Biochemist: This site on a bacterial ABM domain-containing protein poses a mixed chemical problem: a largely helical surface where an aspartate and a lysine sit among small polar groups, a proline and aromatic rings. How does a minibinder cover the greasy parts while accommodating the charges?

The target sequence is: MLLQIYFKVSDENGRAFEEMFRDVYVPAMQVQEGYIGSRLLRLFSPEMHSEISARNTEFNYQMNLVFDTEENRRNWAASDEHSVAFPKAQALAEDVAWRAYDVAEEDSFK

The starting binder, 79 residues long, is: NEMVDELSRMFDEIEALIENGADPDEILDFYAQLVVAFDAFEDYVKRYGNDELEEHLREFSRRYAPVKEFAKEIYRYMA

Predicted structure:
């Protein structure tokens, strides 16, 4: 399964947010049963978005979190580690939202 | 100590929010501020601590535990 978490982060907090993901959020998830992997995504500049006719969003950062099951993702959300990590992410952001997905189909290449 | 006074006010406020049944989002917004402040105080005590500051840290840690458990119950139904 995939959880997407959207963050609105001020430009002055961007570096701190990226460092927090690496140093706080990733280690907190790595000890969880069912954790598969994650990515932190930074939105393209408004200029690059305009060049590809992309829809606007105020959420300039996105976490993509992959767990083997929704049960294990919920166990992560209820964990001691999450109760420290999520507040630290939230404290660096002006807004937070999320969506969860089943992976319907997947492809990969080297 | 200014950090002790600030944490004492923050614990008083979040404990009141929980007791009064405030909106879960309001509780979590304040909880996020509390986590940052508690972490900063814990680091301060580690570097510059004395018996008095360590006693305050133990007291705040006792108050923190039930607040954290309350936040975890809210997080269970979120992200």
């Amino acid at each position: 399964m995939l959880l997407q978490i959207y963050f609105k982060v001020s430009d002055e907090n961007g570096r701190a947010f990226e460092e927090m993901f690496r140093d706080v959020y990733v280690p907190a998830m790595q000890v969880q049963e069912g954790y598969i992997g994650s990515r932190l995504l930074r939105l393209f500049s408004p200029e690059m978005h305009s060049e590809i006719s992309a829809r606007n969003t105020e959420f300039n950062y996105q976490m993509n979190l992959v767990f083997d099951t929704e049960e294990n993702r919920r166990n992560w959300a209820a964990s001691d580690e999450h109760s420290v990590a999520f507040p630290k992410a939230q404290a660096l952001a002006e807004d937070v939202a999320w969506r969860a997905y089943d992976v319907a189909e997947e492809d990969s290449f080297k | 100590n200014e950090m002790v006074d600030e944490l004492s006010r923050m614990f008083d406020e979040i404990e009141a929010l929980i007791e009064n049944g405030a909106d879960p989002d309001e509780i979590l917004d304040f909880y996020a501020q509390l986590v940052v402040a508690f972490d900063a105080f814990e680091d301060y005590v580690k570097r510059y601590g004395n018996d008095e500051l360590e006693e305050h840290l133990r007291e705040f840690s006792r108050r923190y535990a039930p607040v954290k458990e309350f936040a975890k119950e809210i997080y269970r139904y979120m992200a």

Structural biologist: Every structure and binding effect here is computed from modelled interfaces, not measured. Each step mutates the best binder so far, which we call the reference.

Biochemist: Start with Y31K. In binder helix 2, Tyr31 hydrogen-bonds to the backbone of target Ser83 and rests on target Pro87. Will the target be bound less tightly?

Structural biologist: Yes, far less tightly, by prediction. The complex cannot be modelled with confidence, so there are no new contacts to read. Presumably a flexible, charged lysine replaces neither the ring nor its hydroxyl.

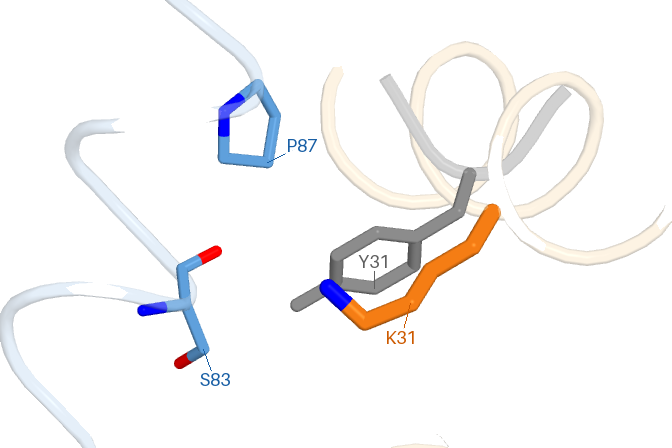
Y31K beside target Ser83 and Pro87, with the old side chain gray, the new one orange and target residues blue. Only one of the repeated predictions is pictured each time, with dashes for its possible hydrogen bonds; the text follows the consensus of the predictions, so the two can differ.

Biochemist: Binder Ala32 touches target Pro87, while Tyr75, in binder helix 3, lies against the target's His82, Ser83, Phe86 and Pro87. Would A32L + Y75D make the binder better?

Structural biologist: Probably not; it looks far worse, and no reliable placement emerges. Trading a broad ring for a carboxylate could be costly, or leucine could crowd the proline, but the two effects cannot be separated.

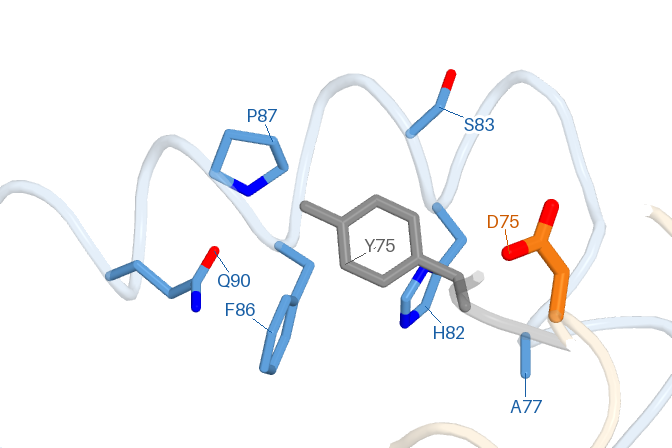
Y75D among target residues including His82, Ser83, Phe86 and Pro87.

Biochemist: Arg76, in binder helix 3, leans on target Ala78. Would R76K tighten or loosen the grip?

Structural biologist: Tighten it, the predictions say, so R76K enters the reference. Lysine still meets Ala78, while binder Lys68 stops resting on target Ser83. These contacts don't explain the gain.

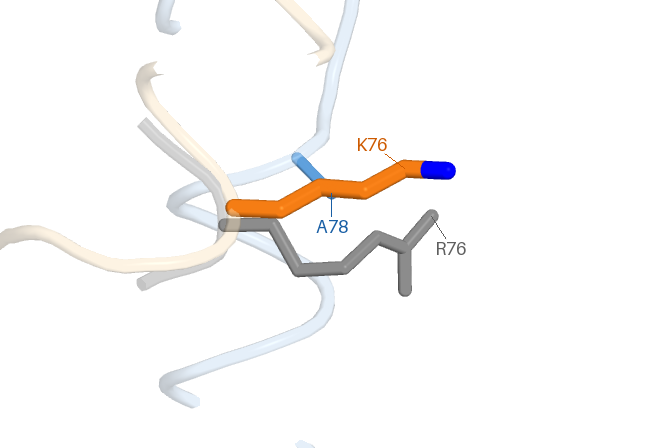
R76K next to target Ala78.

Biochemist: Asp39, in binder helix 2, lies against target Lys88 and forms a salt bridge with it. Is D39Q likely to make the binder stickier?

Structural biologist: No, likely less sticky. Glutamine offers Lys88 a hydrogen bond in place of the salt bridge. The longer, neutral amide may fit this spot less well.

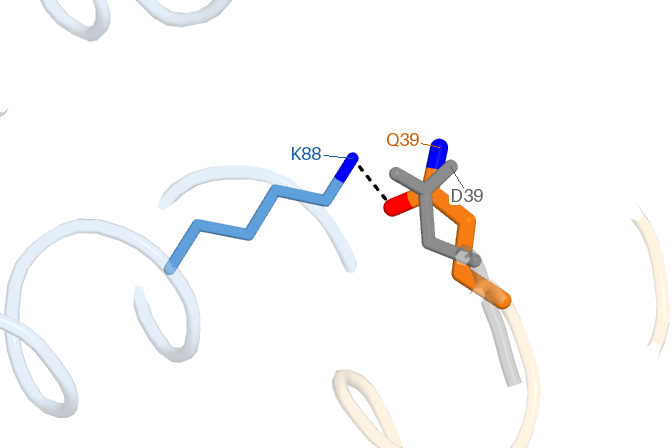
D39Q with target Lys88.

Biochemist: And D39N, which replaces that same salt-bridging aspartate with an amide of its own size? Will the target be bound less tightly?

Structural biologist: Yes, predicted binding is far weaker. Asparagine only grazes target Val84 and Lys88. It may be shielded from some water without gaining a good partner, though the size of the drop is hard to explain.

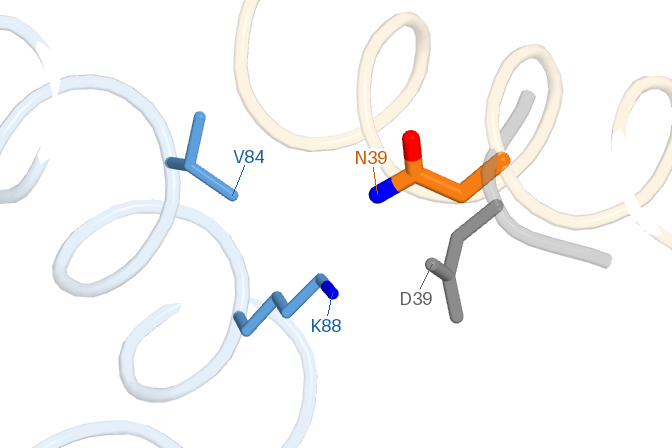
D39N near target Val84 and Lys88.

Biochemist: Asp29, also in binder helix 2, hydrogen-bonds to target Gln90. Would D29K + D39S, changing both it and the partner of target Lys88, make the binder better?

Structural biologist: Probably not; it looks about unchanged, and the reference stays. Lys29 and Ser39 merely brush Gln90 and Lys88, respectively. Meanwhile binder Ala32 gains contact with Gln90, and binder Lys68 with target Ser83. Those gains may compensate, or the salt bridge may be dispensable.

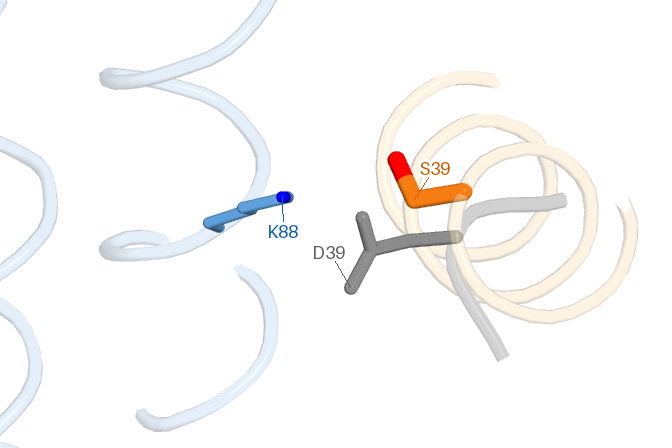
D39S, one of the paired mutations, with target Lys88.

Biochemist: Lys72, in binder helix 3, contacts target Asp80 and Ser83, forming a salt bridge with the aspartate. Would K72S tighten or loosen the grip?

Structural biologist: Loosen it, in the model. Serine scarcely reaches target Ala78, Ser79 and Ser83. Binder Lys68 settles on Ser83, and binder Glu69 no longer sits near the like-charged Asp80, but apparently neither makes up for lysine's reach and charge.

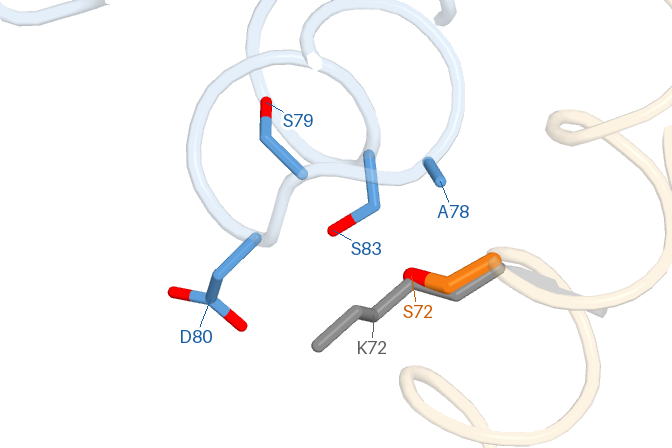
K72S with target Ala78, Ser79, Asp80 and Ser83.

Biochemist: Back to binder Tyr31, with its hydrogen bond to target Ser83 and its ring on target Pro87. Is Y31I likely to make the binder stickier?

Structural biologist: No, it is expected to be less sticky. Isoleucine finds no consistent contact, and a salt bridge that the reference makes between binder Lys68 and target Asp80 disappears. Being hydrophobic seems insufficient without tyrosine's length.

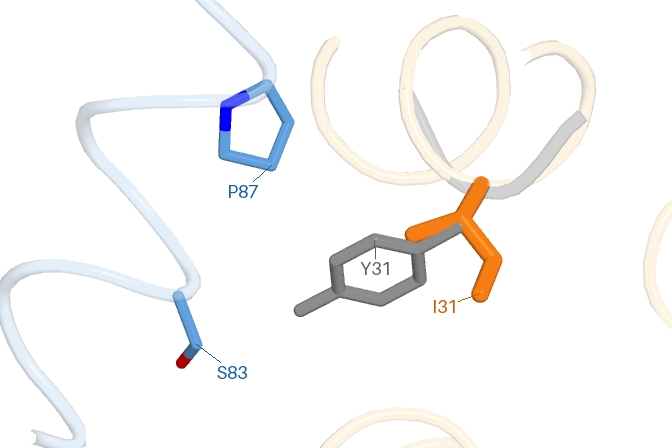
Y31I alongside target Ser83 and Pro87.

Biochemist: K72E reverses the charge of the binder lysine that touches target Ser83 and pairs with target Asp80. Will the target be bound less tightly?

Structural biologist: Yes, far less tightly, as computed. Glu72 touches Ser83 and hydrogen-bonds to it, but brings negative charge close to Asp80. Binder Lys68 and Glu69 change contacts as they do with K72S. Serine simply removes an attraction, whereas glutamate probably adds repulsion, which would explain the larger loss.

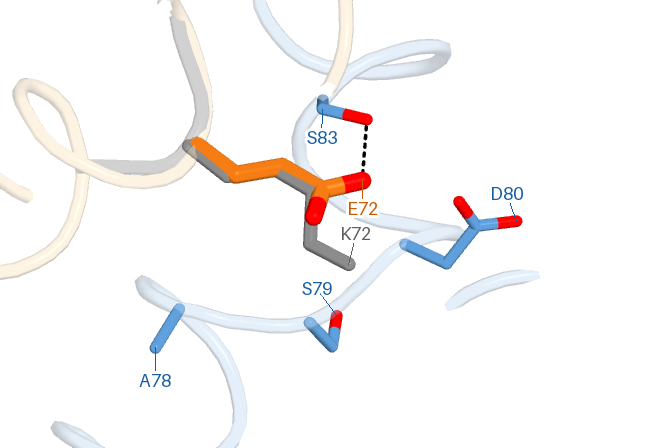
K72E with target Ala78, Ser79, Asp80 and Ser83.

Biochemist: One helical turn away, binder Lys68 has its own salt bridge to target Asp80. Would K68E make the binder better?

Structural biologist: Probably not; it looks worse. Glu68 also lies on target Ser83 and hydrogen-bonds to it, while binder Tyr75 loses touch with target Pro87. Again, placing a carboxylate near Asp80 plausibly costs more than the hydrogen bond returns.

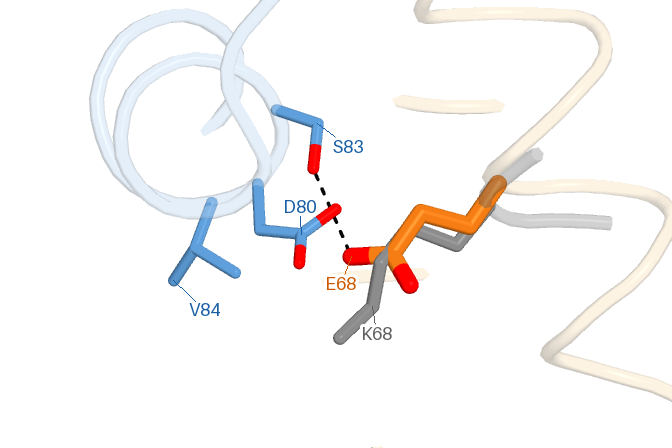
K68E near target Asp80, Ser83 and Val84.

Biochemist: Y31N puts a small polar group where the binder's tyrosine meets target Ser83 and Pro87. Would it tighten or loosen the grip?

Structural biologist: The prediction is a looser grip. Asparagine skims Pro87 and makes no bond to Ser83, presumably because it is too short. Binder Ala32 picks up target Gln90, but binder Lys68 loses its salt bridge to target Asp80.

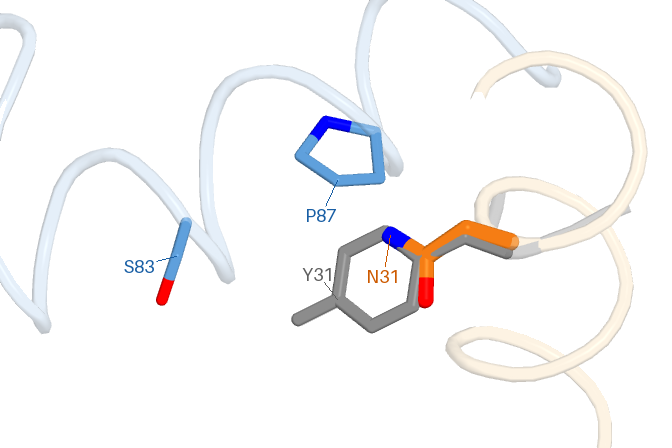
Y31N with target Ser83 and Pro87.

Biochemist: Ala79, in the loop that ends the binder, touches target Trp98, and its backbone hydrogen-bonds to target His82. Is A79L likely to make the binder stickier?

Structural biologist: Yes, likely stickier, and A79L joins R76K in the reference. Leucine keeps both contacts and also reaches target Ile5 and Phe86, probably burying more nonpolar surface between the target's strands and helix. Elsewhere, binder Ala32 and Lys68 gain contact with target Gln90 and Ser83, respectively. Binder Tyr75 leaves target Pro87, and the backbone of binder Met78 loses a hydrogen bond to target Arg73.

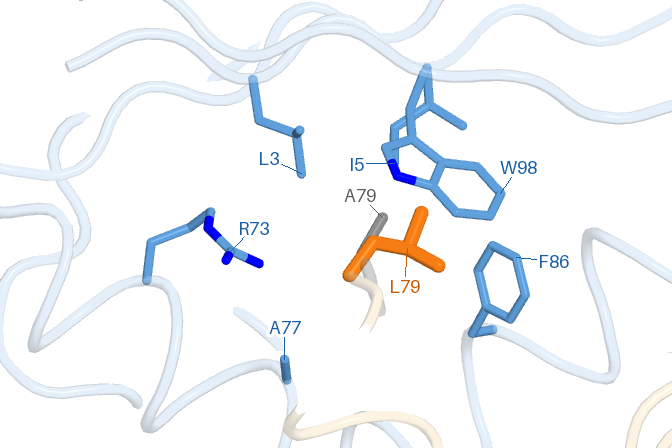
A79L among target residues including Ile5, Arg73, Phe86 and Trp98.

Biochemist: In this reference, binder Asp39 still pairs with target Lys88. Will the target be bound less tightly after D39S alone?

Structural biologist: No, about equally tightly, by prediction, so Asp39 stays. Serine hydrogen-bonds to Lys88, and binder Val35 gains contact with target Val84. A negative charge therefore seems optional here, and the amides' trouble may lie in their shape or bonding geometry.

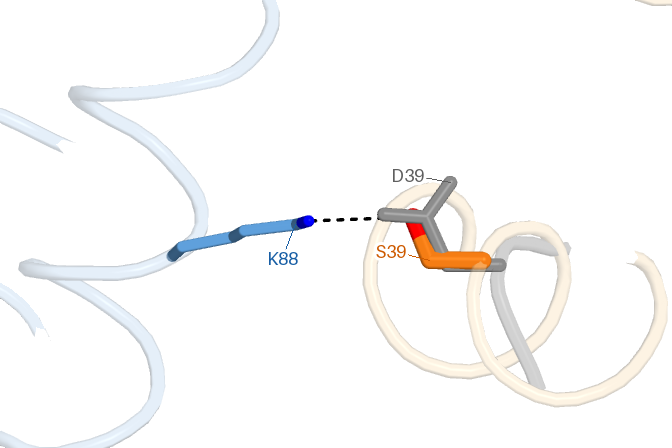
D39S as a single mutation, with target Lys88.

Biochemist: Leu28, in binder helix 2, makes only glancing contact with target Gln90. Would L28F improve the binder?

Structural biologist: Probably not; it looks worse. Phenylalanine engages Gln90 no more than leucine does, and the backbone of binder Met78 gains a hydrogen bond to target Trp98. The contacts leave this loss unexplained.

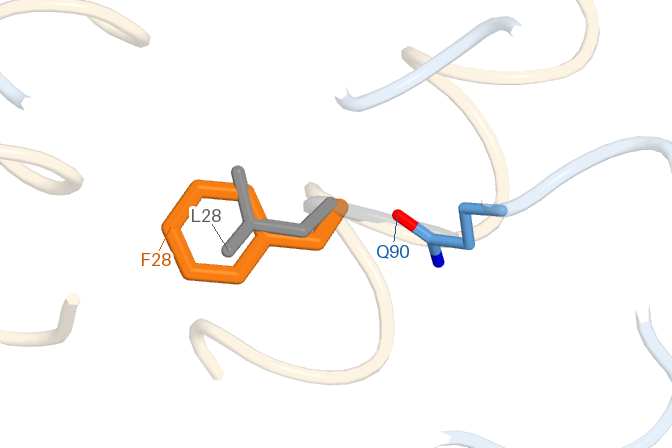
L28F near target Gln90.

Biochemist: Y31Q offers a longer amide in place of the binder tyrosine that bonds to target Ser83 and covers target Pro87. Would the grip tighten or loosen?

Structural biologist: It is predicted to loosen greatly. Glutamine still lies on Pro87 but misses the Ser83 backbone, and binder Lys68 also loses contact with Ser83. Tyrosine's advantage may be that one rigid group both covers the proline and positions a hydroxyl.

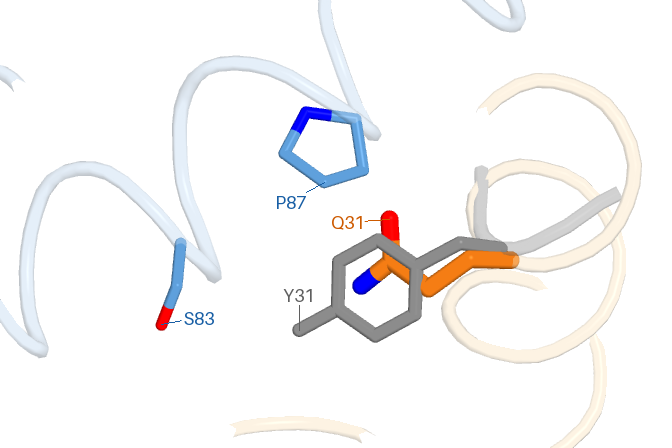
Y31Q beside target Ser83 and Pro87.

Biochemist: Binder Tyr75 now contacts target His82, Ser83 and Phe86. Binder Leu79 contacts target Ile5, Phe86 and Trp98, with its backbone bonded to His82. Is Y75F + L79Y likely to make the binder stickier?

Structural biologist: No, likely far less sticky. Phe75 keeps the same partners, but Tyr79 retains only Phe86 and Trp98. Binder Met78 comes away from Trp98, although binder Tyr31 adds contact with Ser83. Tyrosine may be too bulky at position 79, but this step cannot rule out a cost from the missing hydroxyl at 75.

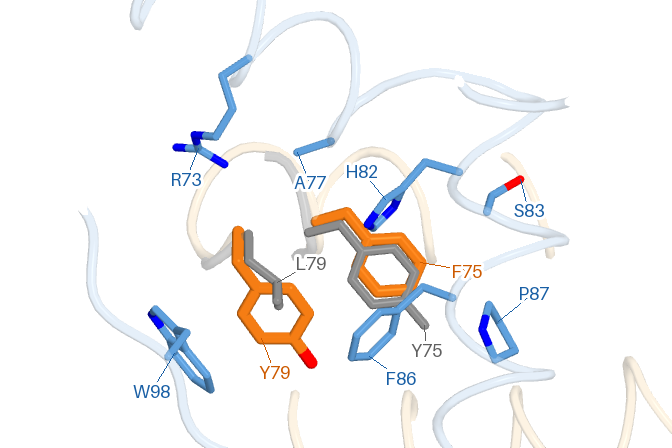
Y75F + L79Y with target residues including His82, Ser83, Phe86 and Trp98.

Biochemist: Glu19, in binder helix 1, has no lasting contact with the target. Will binding be less tight after E19A?

Structural biologist: No, modelled binding is about as tight, and the reference is kept. Alanine makes no regular contact either, as one would expect away from the interface.

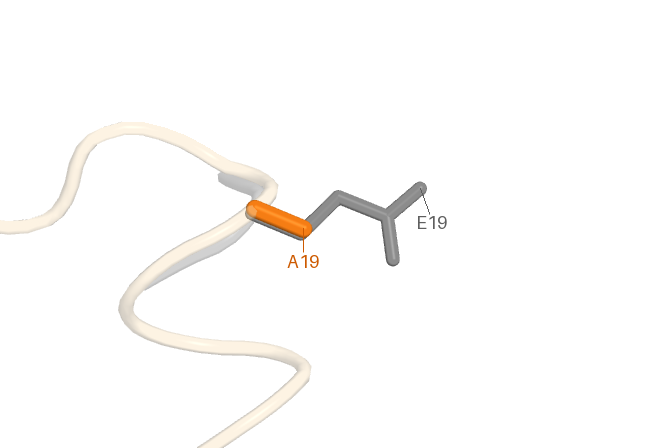
E19A, with no target residue near enough to draw.

Biochemist: Binder Asp29 hydrogen-bonds to target Gln90, and binder Lys68 now rests on target Ser83. Would D29K + K68Q make the binder better?

Structural biologist: Probably, yes, and both mutations enter the reference. Lys29 only brushes Gln90, while Gln68 hydrogen-bonds to Ser83. Glutamine may supply the bond that glutamate makes there without repelling target Asp80. Neither mutation appears alone, though, so the credit belongs to the pair.

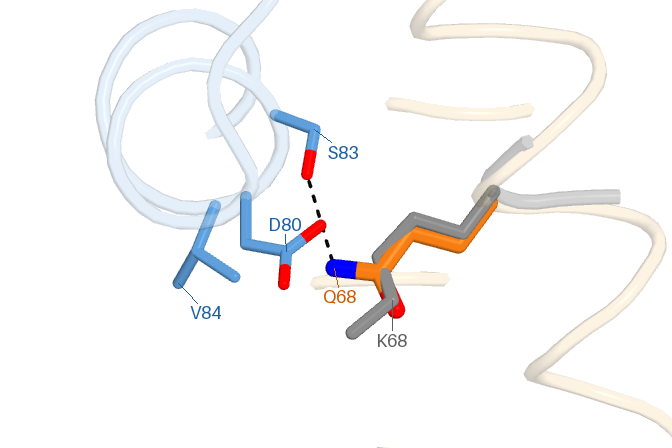
K68Q near target Asp80, Ser83 and Val84.

Biochemist: Which design comes out best overall?

Structural biologist: The one carrying D29K + K68Q + R76K + A79L. It is predicted to be far better than the start, and its interface is modelled with confidence.

Its sequence is: NEMVDELSRMFDEIEALIENGADPDEILKFYAQLVVAFDAFEDYVKRYGNDELEEHLREFSRRYAPVQEFAKEIYKYML

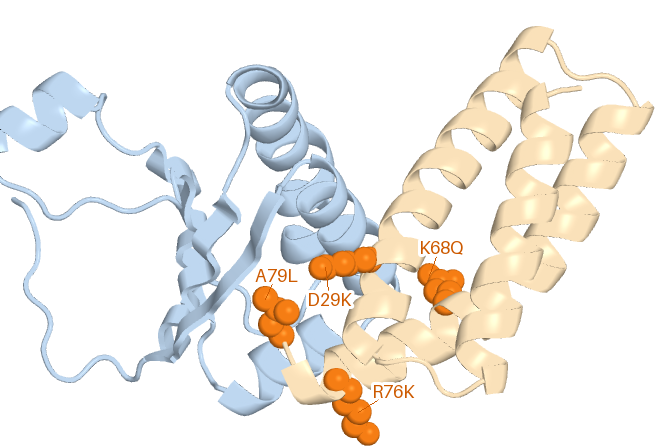
The final complex, with the target pale blue, the binder pale orange and the side chains of D29K + K68Q + R76K + A79L as orange spheres.

Biochemist: So what does this target want from a binder?

Structural biologist: The predictions favor binder helices 2 and 3 lying against the target helix that runs from Asp80 past Gln90. At binder position 31 they favor tyrosine, reaching the backbone of target Ser83 and covering target Pro87 alongside binder Ala32 and Val35. Binder Tyr75 spreads over target His82, Ser83 and Phe86, though its importance is never tested alone. At the binder's tip, leucine at 79 suits the hydrophobic patch of target Ile5, Phe86 and Trp98, with binder Met78 also on Trp98.

Among the binder's polar positions, they favor lysine at 72 facing target Asp80, lysine over arginine at 76, and aspartate or serine at 39 facing target Lys88. Glutamine at 68 is favored when paired with lysine at 29.

They argue against replacing binder Tyr31, shortening Lys72 to serine, or placing glutamate at 68 or 72, an amide at 39 or phenylalanine at 28. The combinations A32L + Y75D and Y75F + L79Y are also strongly disfavored.